# Recognition of a PIN domain protein by an antibody Fv

The target was a PIN domain protein from Spirochaetota. Its binding site combined helices bearing aliphatic, aromatic and charged side chains with short stretches of strand and several largely polar loops.

Target sequence: MSFEIESKLLIQEQIKKGYFNLVWSFILDFENEENPYEDIKESVKNWKKISKEFVQPEDVIRIKANELRKKYGFGAKDSLHISCALYSQCDYLLTTDKKMIKKGLSLNHIKILNPIQFVAQMEEENDQ

Starting Fv: VH: QVQLQQPGAELVRPGASVKLSCKASGYTFTDYKMNWFKQRPDQGLEWIGRINPSTRVVHYNQKFKDKAILTVDRSSSTAYMQLSSLTSEDSAVYYCTRTDSPGSGPGALHYWGQGTSVTVSS VL: DVVMTQTPLSLPVSLGDQASISCRSSQTDDPISFPPISHWYLQKPGQSPKLLIYKDSKRASGVPDRFSGSGSGTDFTLKISRVEAEDLGVYFCSQTRNYPFTFGGGTKLEIK

In silico complex, binder last:
Amino acid sequence: MSFEIESKLLIQEQIKKGYFNLVWSFILDFENEENPYEDIKESVKNWKKISKEFVQPEDVIRIKANELRKKYGFGAKDSLHISCALYSQCDYLLTTDKKMIKKGLSLNHIKILNPIQFVAQMEEENDQ
Amino acid sequence: QVQLQQPGAELVRPGASVKLSCKASGYTFTDYKMNWFKQRPDQGLEWIGRINPSTRVVHYNQKFKDKAILTVDRSSSTAYMQLSSLTSEDSAVYYCTRTDSPGSGPGALHYWGQGTSVTVSS
Amino acid sequence: DVVMTQTPLSLPVSLGDQASISCRSSQTDDPISFPPISHWYLQKPGQSPKLLIYKDSKRASGVPDRFSGSGSGTDFTLKISRVEAEDLGVYFCSQTRNYPFTFGGGTKLEIK
Repeated sequence: MSFEIESKLLIQEQIKKGYFNLVWSFILDFENEENPYEDIKESVKNWKKISKEFVQPEDVIRIKANELRKKYGFGAKDSLHISCALYSQCDYLLTTDKKMIKKGLSLNHIKILNPIQFVAQMEEENDQ
Repeated sequence: QVQLQQPGAELVRPGASVKLSCKASGYTFTDYKMNWFKQRPDQGLEWIGRINPSTRVVHYNQKFKDKAILTVDRSSSTAYMQLSSLTSEDSAVYYCTRTDSPGSGPGALHYWGQGTSVTVSS
Repeated sequence: DVVMTQTPLSLPVSLGDQASISCRSSQTDDPISFPPISHWYLQKPGQSPKLLIYKDSKRASGVPDRFSGSGSGTDFTLKISRVEAEDLGVYFCSQTRNYPFTFGGGTKLEIK
């Protein structure tokens, strides 16, 4: 668990330095507003402040999420997160949800990784 | 002020390789993805692929996956496309292009280089 | 692939005429594809394409208001209300919402 915390801090620092672009979405705002712990809620809002793109609700996103759910078996919220990421043409979707990562292996055009996997992959690409 | 500078022409022999450059200026290079297009005479534009300079992730058109390799040099703000095993079908003008939005989803191609004319002749 | 089909391929006009160019996108059942949104470009001889209209109907900076675009579903249209000499060239429609990004085959606007 401490390695995941260190990976998230490294990723946040790289975004603040401009090495990565963070995309935020209406689904992330909705989930954070349900959080009962105000210090965690505020910490999540700091991630939003460093994002460069915000995905708004649109019918095409919802329709695509339903198609993803039916074809790949993602949960309803997971399908919305993936639909937003596909809509904004993200390279990566970062999650700790192991089922989402496993199911996402069959998707083209986006990689679904956890933060540790992401950091490890970034270290390999920096060696090239 | 956004500029994408490409060399004007390359003459190459069949079977050789060529590495085309696209020097970006007037913006933060890692904020925007770079696209590459092929245009042959009397034909439309074909998308070759797109590279994200920040992640170095490339999305290729499947038609070009064995023909083109997209790379970047962040320190010089330059995108490259290497074309291999050249044939007469590769004779074309090649463009680099960029959208107006960082990270952009369904965006238009607002900025175009002047194009590099590649001629493959025996 | 989302195929963009342009008509007509050649459009001869007199100066001052209205011109209309159509573009139709193909359907796909791919679950990761989105309904397309159109963009329009003009390419003059010896030049790179220049953006005219994006997201169906928005004019790019510096584009005269005689250019207008519209789109619904899979059907997209570019109109020029009064053709001027500087409007001559090849017009392309495109979409970038789906991989691969695709262009129509072009419409040559030329003087009779």

Binder residues carry the prefix VH or VL, and unprefixed residues belong to the target. Numbering is sequential along each chain and follows no antibody scheme. All structures and effects on binding were computed, so they are plausible estimates and not measurements. Each trial mutated the incumbent, the best design up to that point.

## 1. VH Pro102Asn

In CDR-H3, VH Pro102 only grazed Glu53. With asparagine in its place, the design was predicted to bind worse, and the starting Fv remained the incumbent.

The new side chain made just faint contact with Asn21 and Glu53, while VH Thr55 lost its packing against Asp91. The loop may have given up proline's rigidity without gaining an interaction in return.

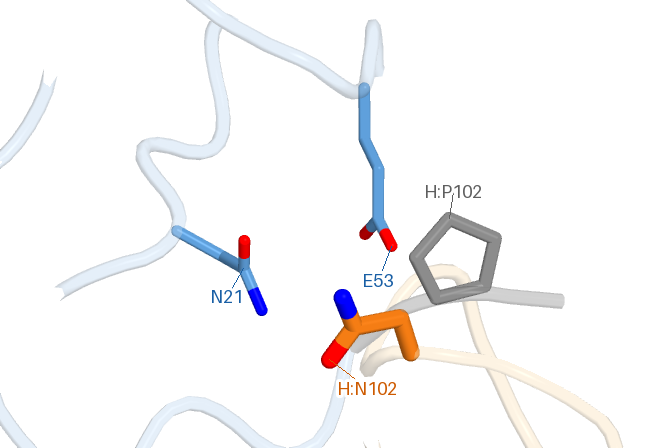
VH Pro102Asn, with the old side chain in gray, the new one in orange, and target residues Asn21 and Glu53 in blue. In every panel, a dashed line is a polar contact in that particular model; the discussion ignores those that don't recur across predictions.

## 2. VH Asp31Leu

VH Asp31, in CDR-H1, formed a salt bridge with Lys52 and a backbone hydrogen bond to Asn21. Its mutation to leucine was predicted to boost binding and was carried forward.

Leucine lay against Gly18, Asn21 and Lys52. Nearby, VH Ser54 settled onto Phe20, although VH Thr55 packed less closely with Asp91. An exposed salt bridge competes with water, so covering this patch with a nonpolar side chain was perhaps worth more than pairing its charge.

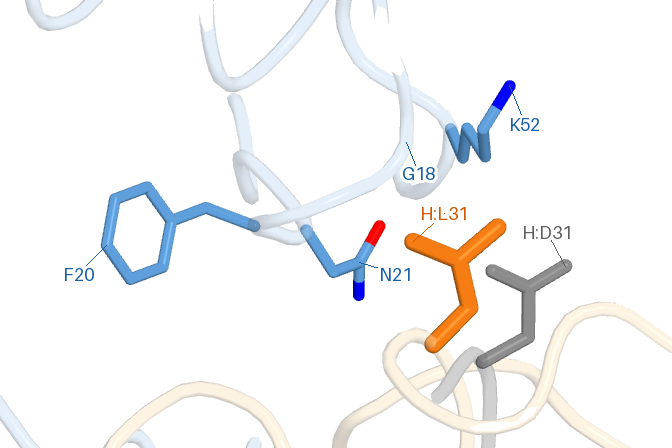
VH Asp31Leu beside Gly18, Phe20, Asn21 and Lys52.

## 3. VH Asn52Tyr/Gly105Ala

VH Asn52, in CDR-H2, rested against Asp91 and hydrogen-bonded to it, while VH Gly105, in CDR-H3, skimmed Glu53, Tyr87, Ser88 and Gln89. The double mutation was expected to hurt greatly and was discarded.

Alanine gained a main-chain hydrogen bond with Ser88, but tyrosine found only loose contacts and made no bond to Asp91. VH Lys33 and VH Arg50 also lost their hydrogen bonds to Gln89. The bulky ring plausibly disrupted this polar network, though neither mutation was tested alone.

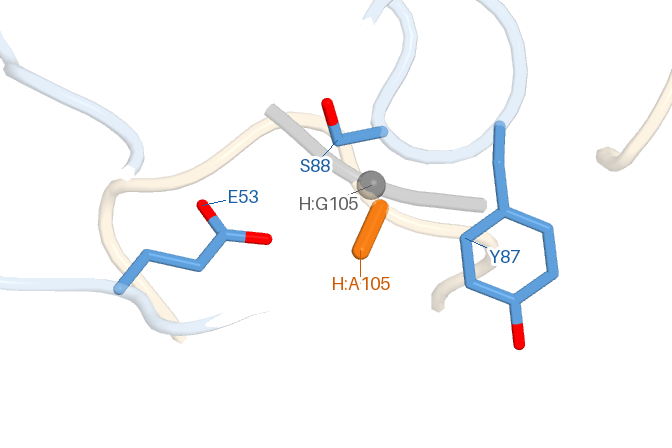
VH Gly105Ala with Glu53, Tyr87 and Ser88.

## 4. VL Thr96Ala/Arg97Leu

In CDR-L3, the backbone of VL Thr96 hydrogen-bonded to Gln89, and VL Arg97 brushed Glu58, Val60, Tyr87 and Gln89. The variant carrying both mutations was predicted to bind better and became the incumbent.

Alanine preserved the backbone bond, and leucine leaned on Tyr87. Elsewhere, VH Arg50 drew closer to Gln89, while the losses included a salt bridge from VH Lys33 to Asp91. A hydrophobic partner probably suited the aromatic ring better than a loosely held arginine, but the alanine may also have contributed.

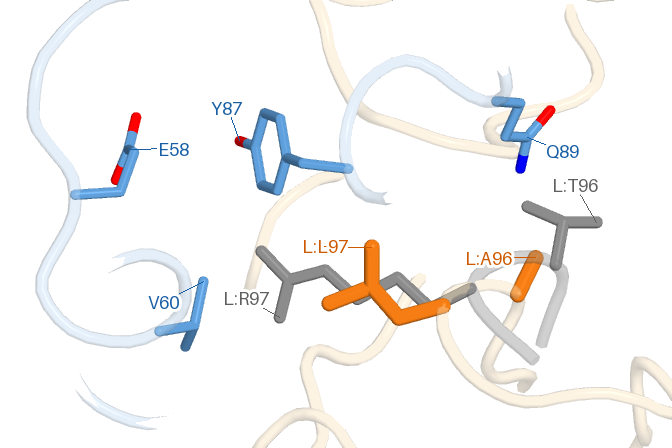
VL Thr96Ala/Arg97Leu near Glu58, Val60, Tyr87 and Gln89.

## 5. VH Lys33His

VH Lys33, in CDR-H1, donated a hydrogen bond to the backbone of Gln89. Histidine left predicted binding essentially unchanged, so lysine stayed.

The ring sat against Gln89 without that bond, and VH Arg50 exchanged its contacts with Gln89 for a salt bridge to Asp91. Gains and losses within the network seemed to cancel.

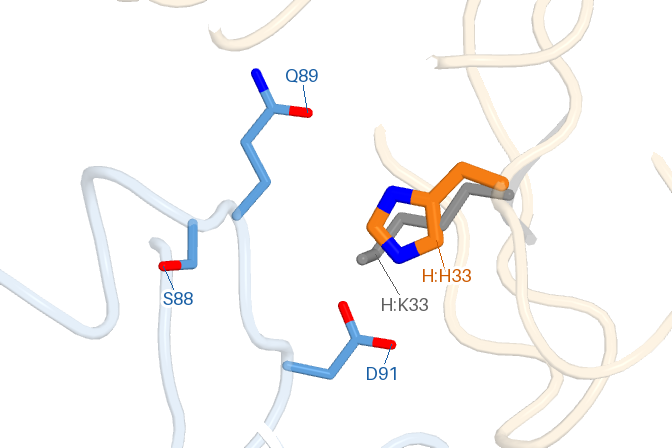
VH Lys33His alongside Ser88, Gln89 and Asp91.

## 6. VH Arg56Ser/VL Tyr99Ser

VH Arg56, in CDR-H2, made glancing contact with Glu125, and VL Tyr99, in CDR-L3, lay against His109. Shortening both to serine was predicted to diminish binding sharply, and the incumbent stood.

Neither serine kept a lasting contact. VH Pro106 also lost its hold on Tyr87, and VL Ser33 its backbone bond to Glu67. Serine was probably too short to reach the target at either position, although the cost could not be divided between them.

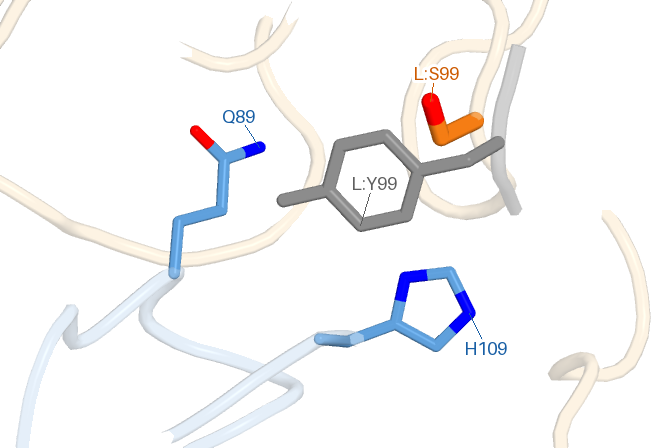
VL Tyr99Ser with Gln89 and His109.

## 7. VH Thr28Ser/Val57Leu

VH Thr28, in CDR-H1, scarcely reached Gly18, whereas VH Val57, in CDR-H2, fitted against Asp91 and Tyr92. These conservative mutations were together expected to hurt and were not kept.

Serine had no persistent partner, and leucine touched the same residues as valine. The contacts offered no clear explanation for the decline.

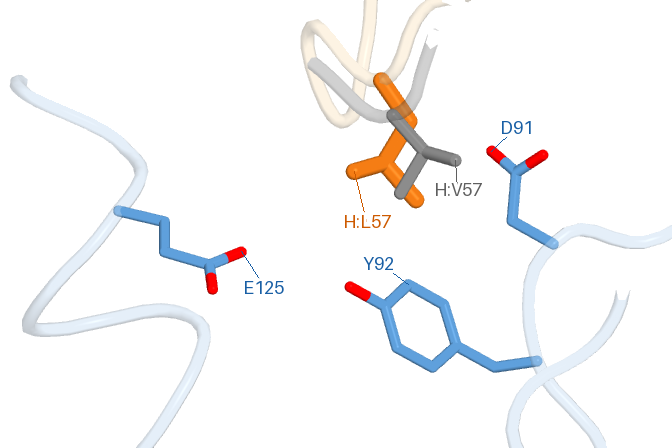
VH Val57Leu near Asp91, Tyr92 and Glu125.

## 8. VH Thr55Pro

In CDR-H2, VH Thr55 contacted Phe20, Asp91 and Tyr92 and hydrogen-bonded to Asp91. Proline here was expected to help, and it entered the incumbent.

Its ring nestled among Phe20, Tyr92, Phe118 and Met122. New hydrogen bonds joined VH Ser54 to the Tyr19 backbone, the VH Arg56 backbone to Glu125, and VH His59 to Asp91, while framework residue VH Arg74 lost its bond to Asn126. Proline likely matched this hydrophobic cluster better than threonine and may have steadied the loop, with VH His59 making up for the missing hydroxyl.

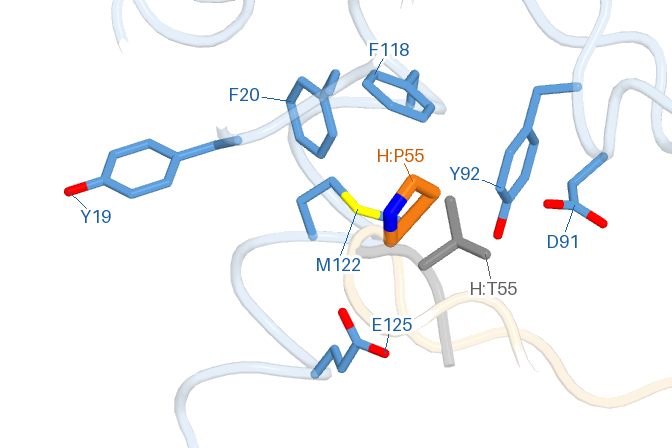
VH Thr55Pro among target residues including Phe20, Asp91, Tyr92, Phe118 and Met122.

## 9. VH Pro102Asn/Gly103Ala

By now VH Pro102 rested on Lys52, and its CDR-H3 neighbor VH Gly103 had no consistent contact. Mutating the two together was predicted to boost binding, and both mutations were retained.

Each new residue hydrogen-bonded through its backbone to Glu53. Asparagine also met Ser88, and alanine lay along the strand formed by Glu53, Phe54 and Val55. The same asparagine had been unfavorable alone in trial 1, which suggests that its value depended on context. The alanine, the mutations adopted in between, or both may have let the loop settle against the strand.

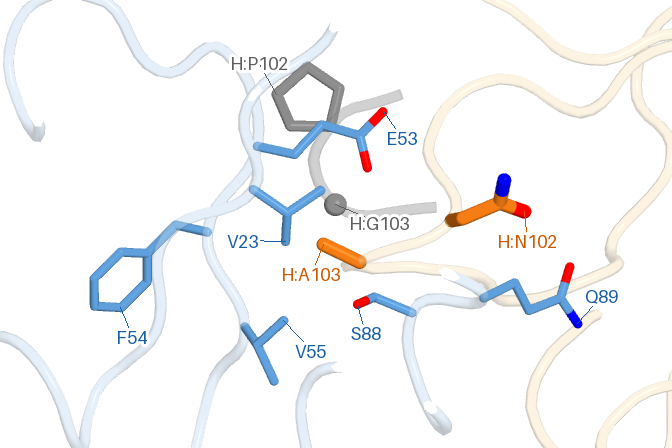
VH Pro102Asn/Gly103Ala near Glu53, Phe54, Val55 and Ser88, with the old binder laid onto the new pose.

## 10. VL Tyr99Met

VL Tyr99, still in contact with His109, was replaced by methionine. The variant was predicted to bind about equally well and was not adopted.

Methionine maintained the contact, and VH Arg50 gained a salt bridge to Asp91. Taken with the serine of trial 6, this suggested that reaching His109 mattered more than having an aromatic ring.

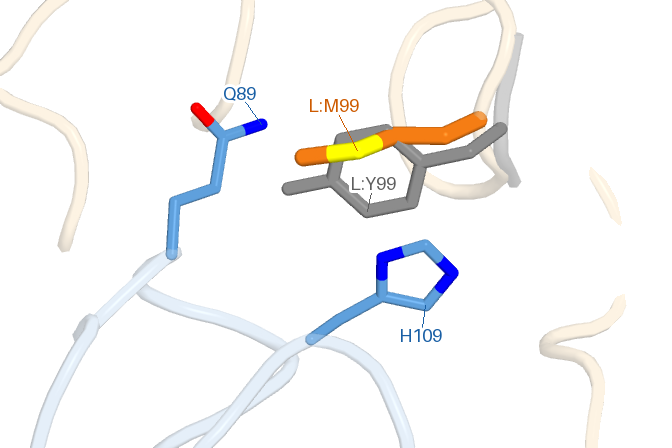
VL Tyr99Met beside Gln89 and His109.

## 11. VH Val57Tyr

Tyrosine replaced VH Val57, which adjoined Asp91 and Tyr92. The mutation was expected neither to help nor to hurt, and valine remained.

The larger side chain kept both partners and extended to Lys111. Asp91 gained a salt bridge with VH Arg50 but lost its hydrogen bond to VH His59, possibly an even trade. The room for tyrosine argued against bulk alone as the problem with leucine in trial 7.

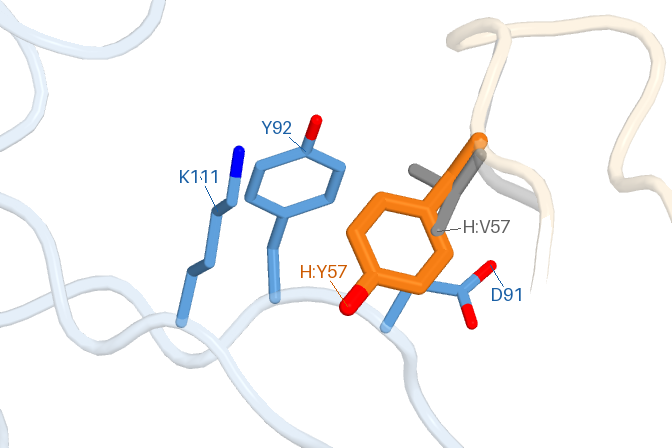
VH Val57Tyr with Asp91, Tyr92 and Lys111.

## 12. VH Thr30Tyr/VL Ser33Arg

VH Thr30, in CDR-H1, hydrogen-bonded to the Gly18 backbone and touched Tyr19, while VL Ser33, in CDR-L1, bonded through its backbone to Glu67. Predicted binding hardly moved when both were mutated, and the incumbent was kept.

Tyrosine covered Gly18 and Tyr19, and arginine merely brushed Lys64. The added packing may have offset the lost hydrogen bonds.

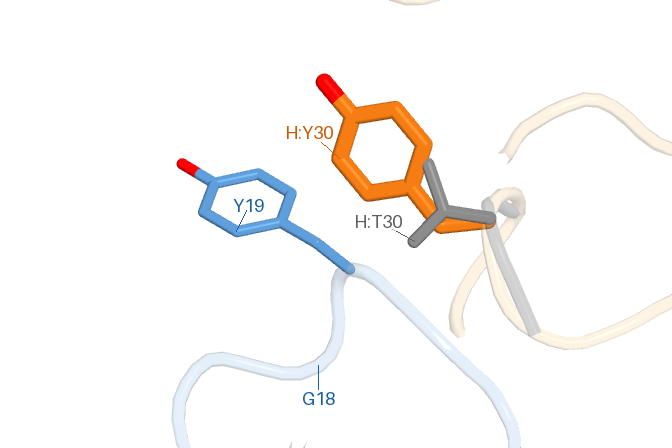
VH Thr30Tyr next to Gly18 and Tyr19.

## 13. VL Pro31Ser/Lys55Asn

VL Pro31, in CDR-L1, lightly touched Glu67 and Lys71, and VL Lys55, in CDR-L2, formed a salt bridge with Glu58. The pair of mutations was expected to make little difference and was set aside.

Serine sat closer against Lys71, whereas asparagine lost the bridge and only grazed Tyr87. Either the bridge contributed little or the serine compensated for it.

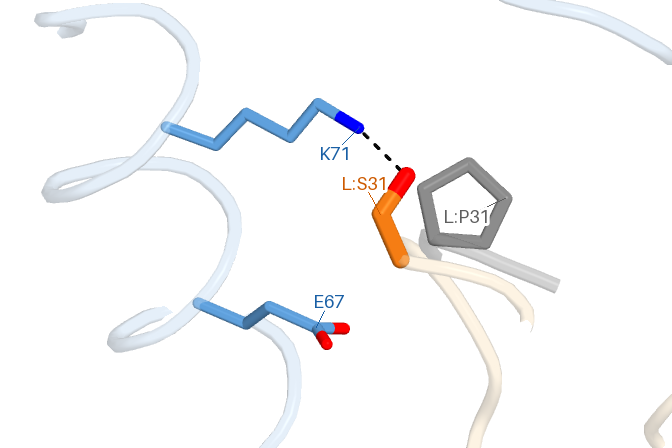
VL Pro31Ser with Glu67 and Lys71.

## 14. VH Pro106Arg/VL Leu97Arg

VH Pro106 in CDR-H3 and VL Leu97 in CDR-L3 both pressed against Tyr87. Placing arginine at each, a reversion in VL, was predicted to diminish binding, so neither mutation was kept.

VH Arg106 still contacted Tyr87 and added a hydrogen bond to it, but VL Arg97 gave up packing on the ring and made a backbone bond to Gln89. VH Asn102 and VH Ala103 lost their packing with Ser88 and Phe54, respectively. Consistent with trial 4, Tyr87 appeared to favor nonpolar neighbors, though the disturbance of CDR-H3 may also have counted.

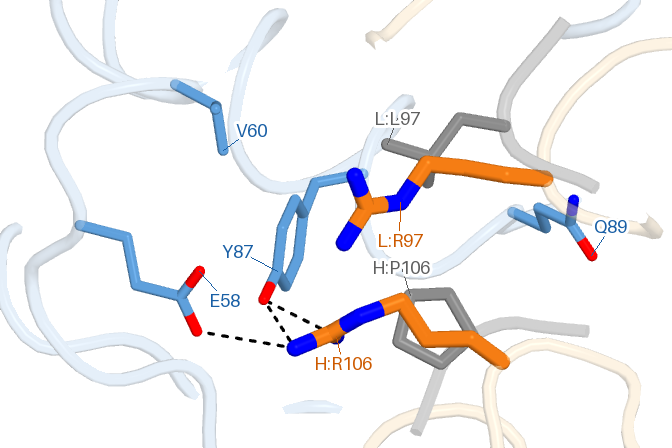
VH Pro106Arg/VL Leu97Arg near Glu58, Val60, Tyr87 and Gln89.

## The resulting design and the target's preferences

The best design emerged from trial 9 and carried VH Asp31Leu/Thr55Pro/Pro102Asn/Gly103Ala and VL Thr96Ala/Arg97Leu. It was predicted to bind far better than the starting Fv, and its interface was modelled with confidence.

Final Fv: VH: QVQLQQPGAELVRPGASVKLSCKASGYTFTLYKMNWFKQRPDQGLEWIGRINPSPRVVHYNQKFKDKAILTVDRSSSTAYMQLSSLTSEDSAVYYCTRTDSNASGPGALHYWGQGTSVTVSS VL: DVVMTQTPLSLPVSLGDQASISCRSSQTDDPISFPPISHWYLQKPGQSPKLLIYKDSKRASGVPDRFSGSGSGTDFTLKISRVEAEDLGVYFCSQALNYPFTFGGGTKLEIK

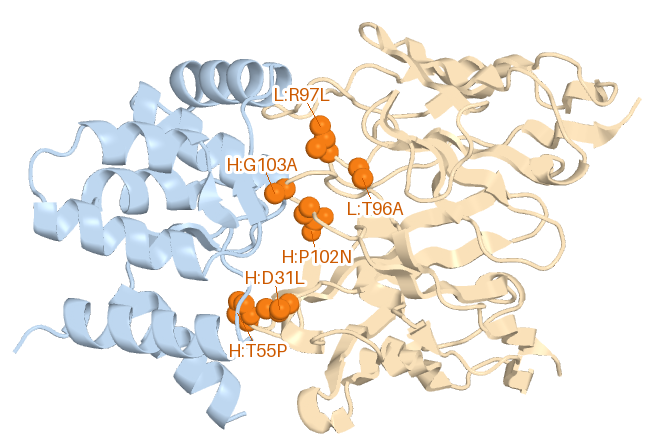
The whole final complex, with the target in pale blue, the binder in pale orange, and side chains that differ from the start as orange spheres.

The predictions favored a polar center surrounded by nonpolar contacts. At the center, Gln89 and Asp91 took hydrogen bonds or charge pairing from VH Lys33, VH Arg50, VH Asn52, VH His59 and the backbone of VL Ala96. Around it, the clearest preferences were for leucine at VH 31, against Asn21 and Lys52, and proline at VH 55, against Phe20, Tyr92 and Met122. VL Ile32, VL Phe34 and VL Pro35 covered the helical surface around Val60 and Lys64 but were never varied.

On the less direct evidence of paired mutations, the predictions also favored VH Asn102 together with VH Ala103 along the Glu53 strand, and nonpolar residues at VH 106 and VL 97 around Tyr87. At VL 99, either tyrosine or methionine was long enough to reach His109. The combinations to avoid were those that put a bulky ring at VH 52, shortened VH 56 and VL 99 to serine, flanked Tyr87 with arginines, or joined serine at VH 28 with leucine at VH 57.